The target was thiamine pyrimidine synthase, an enzyme that makes the pyrimidine part of vitamin B1; the sequence shown may be only one domain of it. The binder was a helical miniprotein of 94 residues. All structures and outcomes here are computed, not measured: each effect was judged by how a structure prediction model rated the interface.

Target sequence: MTLTRRTVMLSPLALPALAPAAQAQSPRVRITLDWAFQSPNAFALVARERGWFREAGVDVQIDRGQGSGGVPVSLASGTHDVGYADINPAIRFMAENPDRGIICVGILHDRAASCAIVRADGPIRTPKDLEGRRLAAPDFDSGRQLFPAFARAAGIDASRVTFVSVTPALREPLLVRREVDGITGFVTTSALALKGIGMDHAAQRVFLYNDFGLSLYGGCLLTTRAFAERNPAGLRGVVAGMIRGFRSSVSDPEGMLTVLRQVEPLTDVALERERHQLNMDRVVITDHVRQQGISVVDMARLQTSIEAVESSYNLPNRLRADALYTADFLPAVADRRIA
Starting binder: MSVSREAAKAIKELLRDFARAAKEGMSVEELRRKYAKRLFEIFKKYPLNSLQVARLMYFIAYPGDEESLKALREALEELGFSEEEIEEIIEELR

Backbone model:
Amino acid sequence: MTLTRRTVMLSPLALPALAPAAQAQSPRVRITLDWAFQSPNAFALVARERGWFREAGVDVQIDRGQGSGGVPVSLASGTHDVGYADINPAIRFMAENPDRGIICVGILHDRAASCAIVRADGPIRTPKDLEGRRLAAPDFDSGRQLFPAFARAAGIDASRVTFVSVTPALREPLLVRREVDGITGFVTTSALALKGIGMDHAAQRVFLYNDFGLSLYGGCLLTTRAFAERNPAGLRGVVAGMIRGFRSSVSDPEGMLTVLRQVEPLTDVALERERHQLNMDRVVITDHVRQQGISVVDMARLQTSIEAVESSYNLPNRLRADALYTADFLPAVADRRIA
Amino acid sequence: MSVSREAAKAIKELLRDFARAAKEGMSVEELRRKYAKRLFEIFKKYPLNSLQVARLMYFIAYPGDEESLKALREALEELGFSEEEIEEIIEELR
């Protein structure tokens, strides 16, 4: 761990004749991630470790988060300037709090990881078979909260599905022991947890919501309109660094895992390698991303996904995609291609 | 890689309290509710990985099951307990 150039930049005020001419100090940008440091969010750590925020003219602070739903709250309260989180809780937050000015400045995940998982050896073969069944999930689980939108897209009556409210870690044991018929969650979390307690991937049947007509985006970069207006250059620098770190994590997963372990020494590297691969296969690397690059957003698709989220929470269809998302701070598409 | 001594101590105390509550007649449903909450608080405070948490919770939810006991052993190994320490913990749970 090395002291940042922030310390060095504070020192040169004593030697103005030798200071770099006309360089303005940018304020430190406070970044919150969606969770503890893990492979899906480690791209931010890669960007910092490699000096890519500094090359883009910004000094950053990167904090762990407490779940994607907390990121819009932290941004709205002013404790952080930029966040990484699943876009769908932000859509809900903005629909409920339209005056708070949360905006998305980049979409890293072309598909949401939201899913329902059932036993492969059981009677539930299609989403329609979920009718009459019991699914375990925490009340706050995004897969649970978005289940009405998934059900509508898949042609099932969500009112015929019973949710059993549990703490997050209890859902997988209950499925393994057949106390519930299924669970909801993120494929990158729950599928690996199930494997770790004896239900390997072949024993799982995963209904990824994007596979059944609910075309949601996932992990994204969030800020406030106020911050974007106050420090547009800093925001551009953060977004550029984040994109570069993300591209590096796609092309060099072992380098990303090395950085993650350095910052989080208790990292289970084998687990995080598997999580990263699952995230690439199911969430990030689509034909669209291969052909067009990262964060080339289909605004009609985004508008449809916003309406689906609003409807799931019985909210009026008021939030527009062009009020939520802007490409104005992204680097050129050539710098957003994956290798 | 081992988990910090503080996390390991917290998990050991959780298992000991769990065993005491079970011996005192707490129902399986109450044990699950109480110790799932406590495990989640430990997970939030210390950098445990999600597999360790899932394995520990599997044992808490089904403490008389051979599969859950295997999961417990695997979690304790990843927490850095020796085979001797693991056997001592397992015996205390009986």
């Amino acid at each position: 761990m090395t002291l940042t150039r922030r310390t060095v930049m504070l020192s040169p005020l004593a030697l103005p004749a030798l200071a770099p001419a006309a360089q303005a100090q940018s304020p430190r940008v406070r970044i919150t991630l969606d969770w503890a440091f893990q492979s899906p969010n480690a791209f931010a750590l890669v960007a910092r470790e490699r000096g890519w925020f500094r090359e883009a003219g910004v000094d950053v602070q990167i904090d762990r988060g407490q779940g994607s739903g907390g990121v819009p709250v932290s941004l709205a309260s002013g404790t952080h300037d930029v966040g990484y989180a699943d876009i769908n809780p932000a859509i809900r937050f903005m629909a409920e709090n339209p005056d708070r000015g949360i905006i998305c400045v980049g979409i890293l995940h072309d598909r949401a990881a939201s899913c329902a998982i059932v036993r492969a050896d059981g009677p539930i073969r299609t989403p329609k078979d979920l009718e009459g069944r019991r699914l375990a999930a925490p009340d706050f689980d995004s897969g649970r909260q978005l289940f009405p939108a998934f059900a509508r897209a898949a042609g099932i009556d969500a009112s015929r599905v019973t949710f059993v409210s549990v703490t997050p870690a209890l859902r997988e044991p209950l499925l393994v022991r057949r106390e519930v018929d299924g669970i909801t969650g993120f494929v990158t979390t729950s599928a690996l947890a199930l494997k770790g307690i004896g239900m390997d991937h072949a024993a799982q049947r995963v209904f990824l919501y994007n596979d059944f007509g609910l075309s949601l985006y996932g992990g994204c970069l969030l800020t406030t309109r106020a911050f974007a207006e106050r420090n547009p250059a800093g925001l551009r620098g953060v977004v550029a660094g984040m994109i570069r770190g993300f591209r590096s994590s796609v092309s060099d997963p072992e380098g990303m895992l090395t950085v993650l372990r350095q910052v989080e020494p208790l990292t289970d590297v084998a687990l995080e390698r598997e999580r990263h691969q699952l995230n690439m296969d199911r969430v990030v690397i689509t034909d669209h991303v291969r052909q067009q690059g990262i964060s080339v957003v289909d605004m009609a698709r985004l508008q449809t996904s916003i309406e689906a989220v609003e409807s799931s929470y019985n909210l009026p269809n008021r939030l527009r995609a062009d009020a939520l998302y802007t490409a104005d701070f992204l680097p050129a598409v050539a710098d957003r291609r994956i290798a | 890689m081992s988990v910090s001594r503080e996390a390991a101590k917290a998990i050991k105390e959780l298992l000991r309290d769990f065993a005491r509550a079970a011996k005192e007649g707490m129902s399986v449903e109450e044990l699950r509710r109480k110790y799932a909450k406590r495990l989640f608080e430990i997970f939030k405070k210390y950098p445990l990985n999600s597999l360790q948490v899932a394995r520990l919770m599997y044992f808490i939810a089904y403490p008389g099951d051979e599969e859950s006991l295997k999961a417990l052993r695997e979690a304790l190994e990843e927490l850095g307990f020796s085979e001797e320490e693991i056997e001592e913990i397992i015996e205390e749970l009986r």

The site on the target was built mainly from helices, with loops at its edges. One stretch, Pro168 to Arg177, mixed greasy residues (Leu170, Pro173, Val176) with the charged Arg177, and Glu179 sat just beyond it. A second stretch ran from Leu192 to Gly198, and Asp268, Leu271, Glu274 and Arg275 lined another side. In the starting model, the binder met this surface mostly with its second and third helices and the loop that follows them. This was the first working design.

The first mutant was Y62E, in the loop after the binder's third helix. The modelled interaction got much weaker, and the working design stayed as it was. Tyr62 had lain against the target's Pro173, Arg177 and Glu179, with a hydrogen bond to Glu179. The mutant gave no trustworthy pose, so its new contacts can't be read. A likely reason is charge: the substitution set a second acid beside the target's Glu179.

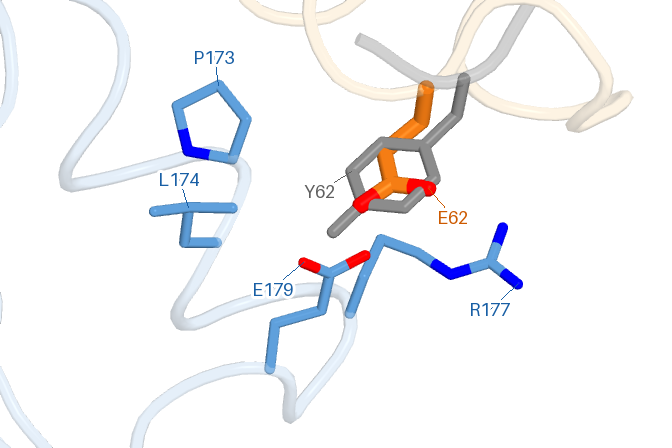
Close-up of Y62E, with the old side chain in gray, the new one in orange and the target's Pro173, Leu174, Arg177 and Glu179 in blue; the variant is laid onto the earlier design's pose. Dashes in these pictures mark polar contacts in a single prediction; the text follows the consensus of the predictions, so the two can differ.

Next came L51N, on the binder's third helix. The modelled interaction was essentially unchanged, so Leu51 was kept. The leucine had rested on the target's Gly196, while the asparagine lay against Leu271 instead. One modest contact had been exchanged for another, which probably explains the flat result.

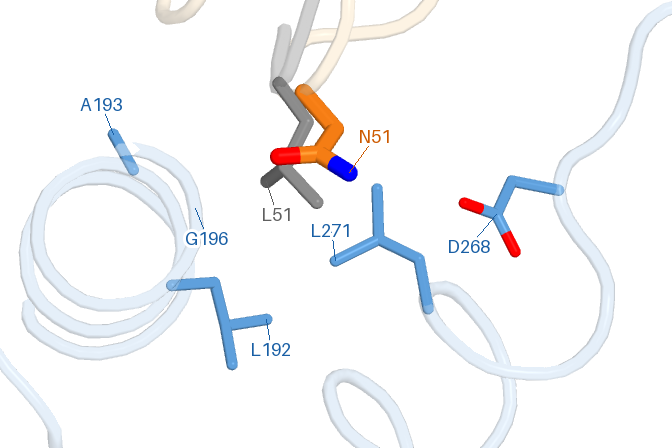
Close-up of L51N with the target's Leu192, Ala193, Gly196, Asp268 and Leu271.

The third mutant, R55Y, changed a residue one turn further along the same helix. It made the modelled interaction much weaker and was dropped. The side chain of Arg55 had formed a hydrogen bond to the backbone of the target's Gly196. With tyrosine there, the model no longer settled on a reliable pose, so what replaced that bond is unknown. Losing the long, charged arginine side chain may have been the cause.

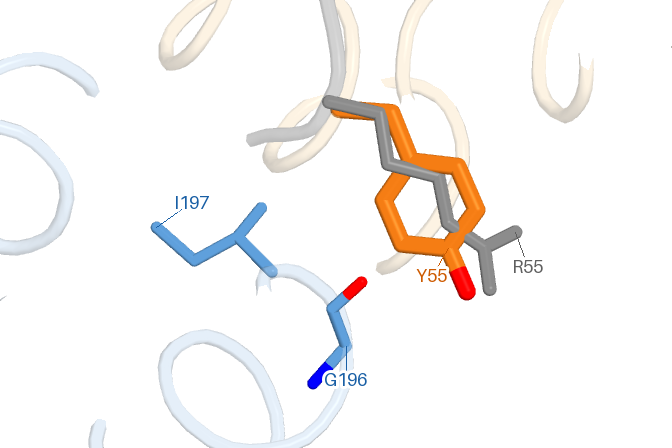
Close-up of R55Y with the target's Gly196 and Ile197, the variant laid onto the earlier design's pose.

Position 51 was then revisited with L51W. This time the modelled interaction got much stronger, and Trp51 joined the working design. Where leucine had touched only Gly196, the tryptophan covered Gly196, Asp268 and Leu271 of the target, and its side chain formed a hydrogen bond to the backbone of Leu192. Two contacts elsewhere disappeared, Tyr58 with Val176 and Tyr62 with Glu179. The gain presumably came from the larger aromatic surface together with a polar group that found a partner.

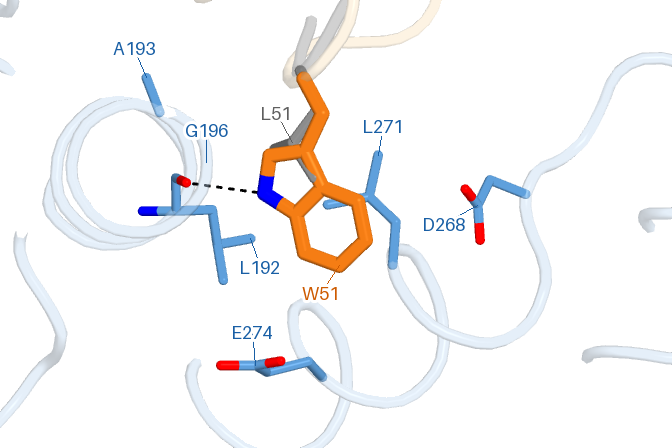
Close-up of L51W with the target's Leu192, Ala193, Gly196, Asp268, Leu271 and Glu274.

With Trp51 in place, the next substitution was P47G, in the loop between the binder's second and third helices. The modelled interaction got stronger, and Gly47 was carried forward. The residue itself explains little, since both proline and glycine only grazed the target's Glu264 and Leu266. The changes lay nearby: binder Phe40 now met the target's Trp35, Phe43 met the target's Ala36, and Lys44 formed a hydrogen bond to Gln66, while binder Ser4 and Ala36 lost their contacts with Leu266 and Thr167. Glycine is more flexible than proline, which may have let the second helix settle better.

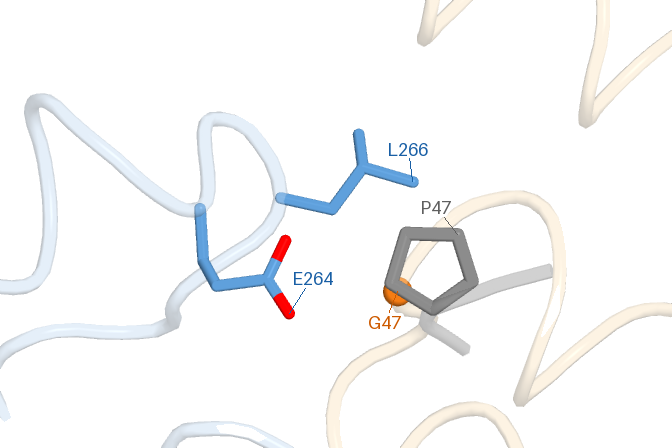
Close-up of P47G with the target's Glu264 and Leu266.

A71F followed, on the binder's fourth helix. The modelled interaction stayed about the same, and Ala71 remained. The alanine had no steady contact with the target, whereas the phenylalanine lay against Ile197, a sensible greasy pairing. Ser50 and Arg55 also gained contacts, with Leu271 and Ile197, but Phe43 lost the target's Ala36. The contacts do not show why the added packing brought no overall gain.

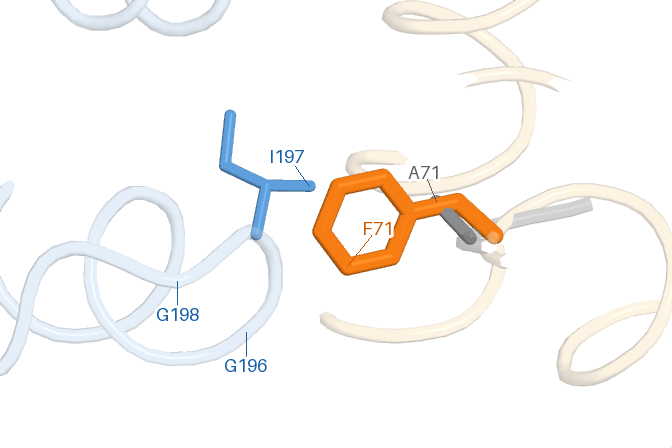
Close-up of A71F with the target's Gly196, Ile197 and Gly198.

K37E, on the second helix, reversed a charge. It too left the modelled interaction roughly where it was, and Lys37 stayed. The lysine had made no steady contact, and the glutamate only brushed the target's Thr167. Met57 picked up Pro173 as well. With so little contact at position 37 in either form, a small effect is unsurprising.

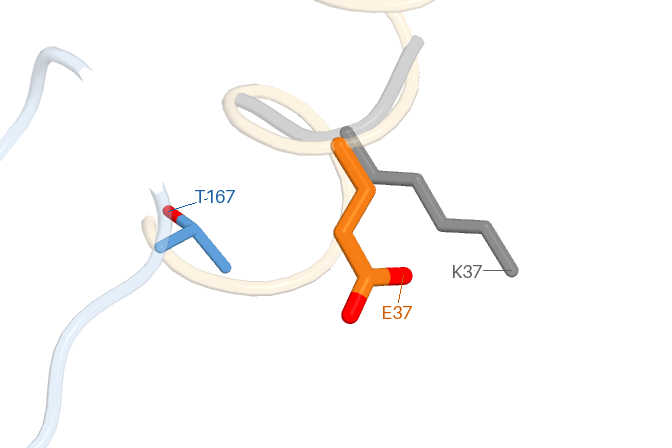
Close-up of K37E with the target's Thr167.

The next mutant carried three substitutions, A7I + F43V + M57W, on the first, second and third helices. The modelled interaction got much weaker, and all three were discarded. Beforehand, Ala7 had lightly touched the target's Leu266, Phe43 had sat against Trp35 and Ala36, and Met57 had covered Ala169. No dependable pose came out of the triple change. Trimming Phe43 to valine removes aromatic surface next to a tryptophan, and M57W adds bulk, but nothing here separates the three.

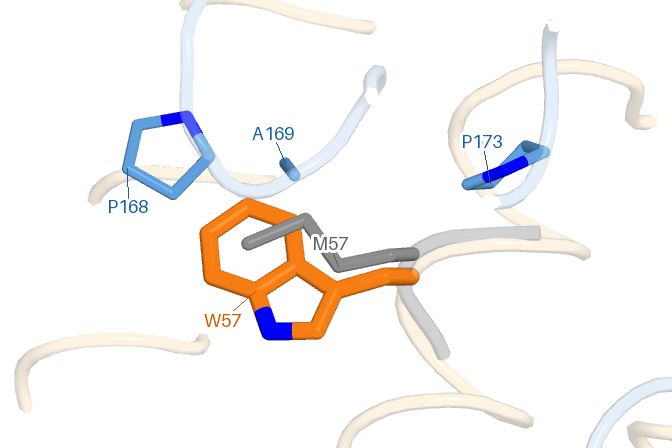
Close-up of M57W with the target's Pro168, Ala169 and Pro173.

A36Q placed a longer, polar side chain on the face of the second helix that meets the target. The modelled interaction got much weaker, and Ala36 was retained. The alanine had only skimmed Thr167, while the glutamine did gain packing on Ala169. The cost appeared around it: Arg32 lost its salt bridge with Glu179, Phe40 lost Pro168 and Tyr62 lost Leu174. The extra size probably pushed this part of the binder away from the surface.

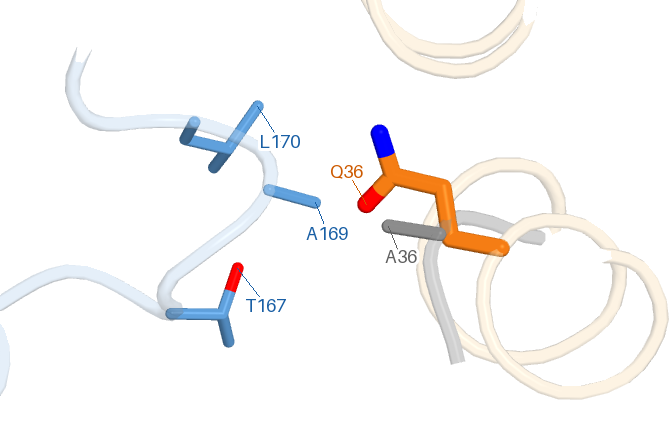
Close-up of A36Q with the target's Thr167, Ala169 and Leu170.

Position 36 then went the other way, in the combination A36G + K37E + A71F. The modelled interaction got stronger, and all three substitutions entered the working design. Gly36 still only skimmed Thr167, Glu37 now packed on that same threonine, and Phe71 again lay on Ile197. Met57 reached Pro173, Tyr58 regained Val176 and Tyr62 regained Glu179, though Tyr62 gave up Leu174. K37E and A71F had each made little difference alone, and A36G was never tried by itself, so the gain may belong to the glycine or to the combination.

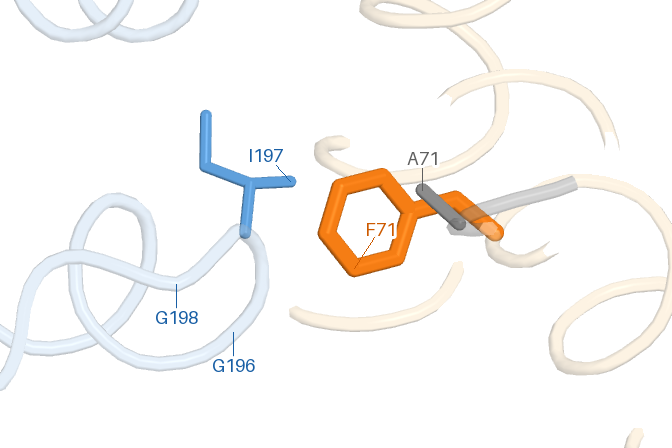
Close-up of A71F with the target's Gly196, Ile197 and Gly198.

S50Q, at the start of the third helix, left the modelled interaction about level, and Ser50 was kept. The serine had held a hydrogen bond to the target's Arg275. The glutamine gave that up and packed on Ala193, while neighbouring Trp51 added a contact with Glu274. The losses and gains seem to have roughly cancelled.

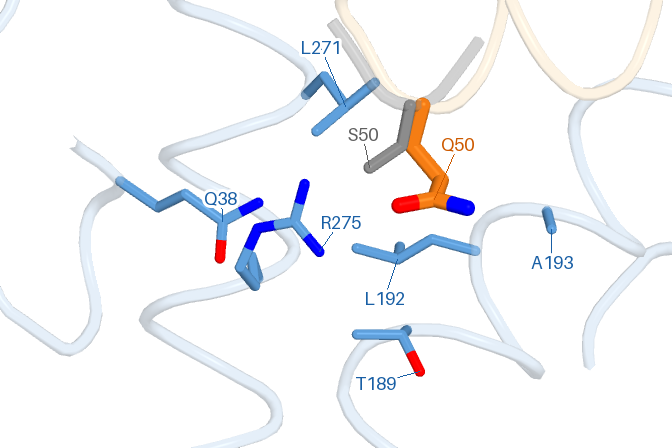
Close-up of S50Q with the target's Gln38, Thr189, Leu192, Ala193, Leu271 and Arg275.

Y62F returned to the loop position of the first mutant. The modelled interaction hardly moved, and Tyr62 stayed. The phenylalanine lost the hydrogen bond to Glu179 but still covered Pro173, Arg177 and Glu179, and it added Leu174; Asp65 also packed on Arg177. This suggests that the aromatic ring mattered more here than the hydroxyl group.

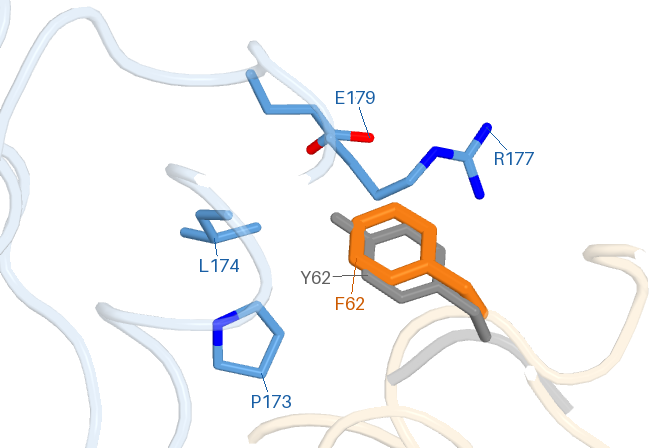
Close-up of Y62F with the target's Pro173, Leu174, Arg177 and Glu179.

Another triple mutant, Y46W + A54F + R55L, altered the end of the second helix and the middle of the third. It made the modelled interaction much weaker and was rejected. Tyr46 had barely met Leu266, Ala54 had sat snugly on Ala193, and Arg55 had kept its hydrogen bond to the backbone of Gly196. The model offered no reliable pose to replace them. Leucine cannot make that hydrogen bond, which may have contributed, but the larger Phe54 or Trp46 could equally be to blame.

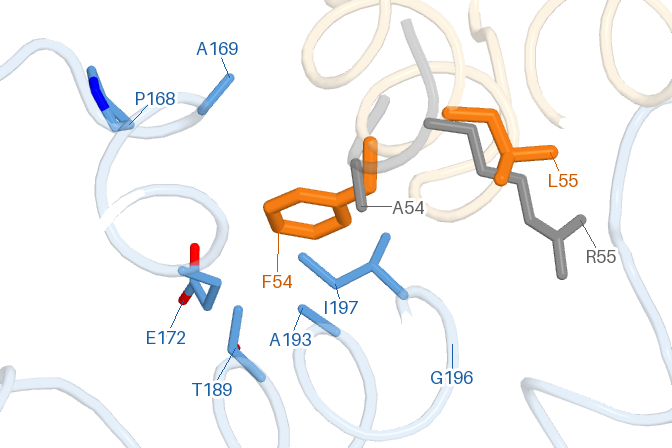
Close-up of A54F and R55L with the target's Pro168, Ala169, Glu172, Thr189, Ala193, Gly196 and Ile197.

M57A cut back a side chain in the middle of the third helix. The modelled interaction was about the same, and Met57 remained. The methionine had covered Ala169, Leu170 and Pro173; the alanine kept only Ala169, and Tyr62 lost Glu179. The contacts do not explain why so much lost packing cost so little.

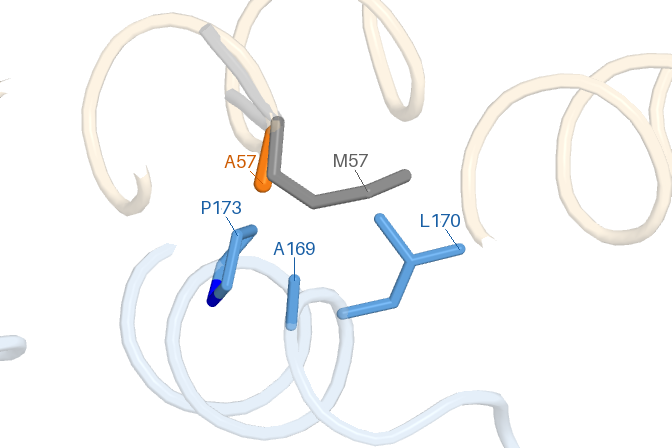
Close-up of M57A with the target's Ala169, Leu170 and Pro173.

The best design overall was therefore the one carrying A36G, K37E, P47G, L51W and A71F, with a modelled interaction much stronger than that of the starting binder.

Final binder: MSVSREAAKAIKELLRDFARAAKEGMSVEELRRKYGERLFEIFKKYGLNSWQVARLMYFIAYPGDEESLKFLREALEELGFSEEEIEEIIEELR

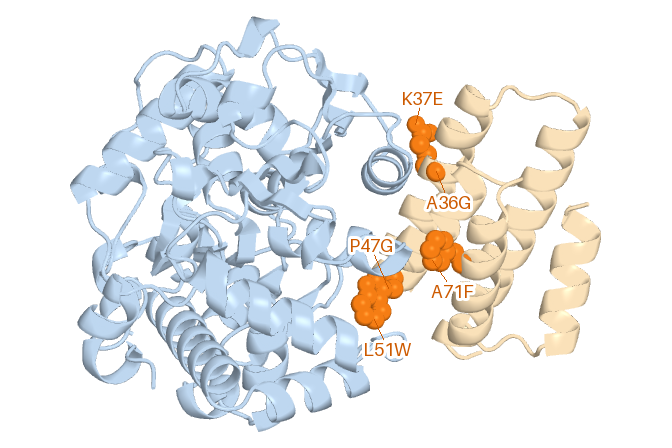
The whole final complex, with the target in pale blue, the binder in pale orange and the side chains that differ from the start as orange spheres.

What the predictions favor is a binder whose third helix lies along the target's Leu192 to Gly198 stretch. Its key position is 51, where a tryptophan that can both pack and hydrogen-bond was clearly preferred to leucine or asparagine. Position 55 appears to need arginine: tyrosine failed alone, and leucine failed in company. Position 62 wants an aromatic ring, either tyrosine or phenylalanine, and not an acid beside Glu179. Position 36 needs to stay small, since glutamine disturbed its surroundings, while glycine was accepted alongside K37E and A71F. Glycine also suited the loop at position 47 better than proline.

Other positions look more forgiving. Serine and glutamine served equally at position 50, as did methionine and alanine at 57. Glu37 and Phe71 were harmless alone and present in a helpful combination, so their own value is unsettled. Phe43 and Ala54 are best left alone for now, because each was changed only within a failed group. Arg32 and Asp65, modelled in salt bridges with the target's Glu179 and Arg177, show the charge pattern this site invites: positive near Glu179, negative near Arg177. The binder's Glu78 still sits close to the target's Asp268, a pairing of like charges that was never tested. Above all, new bulk is worth adding only where the surface has room for it.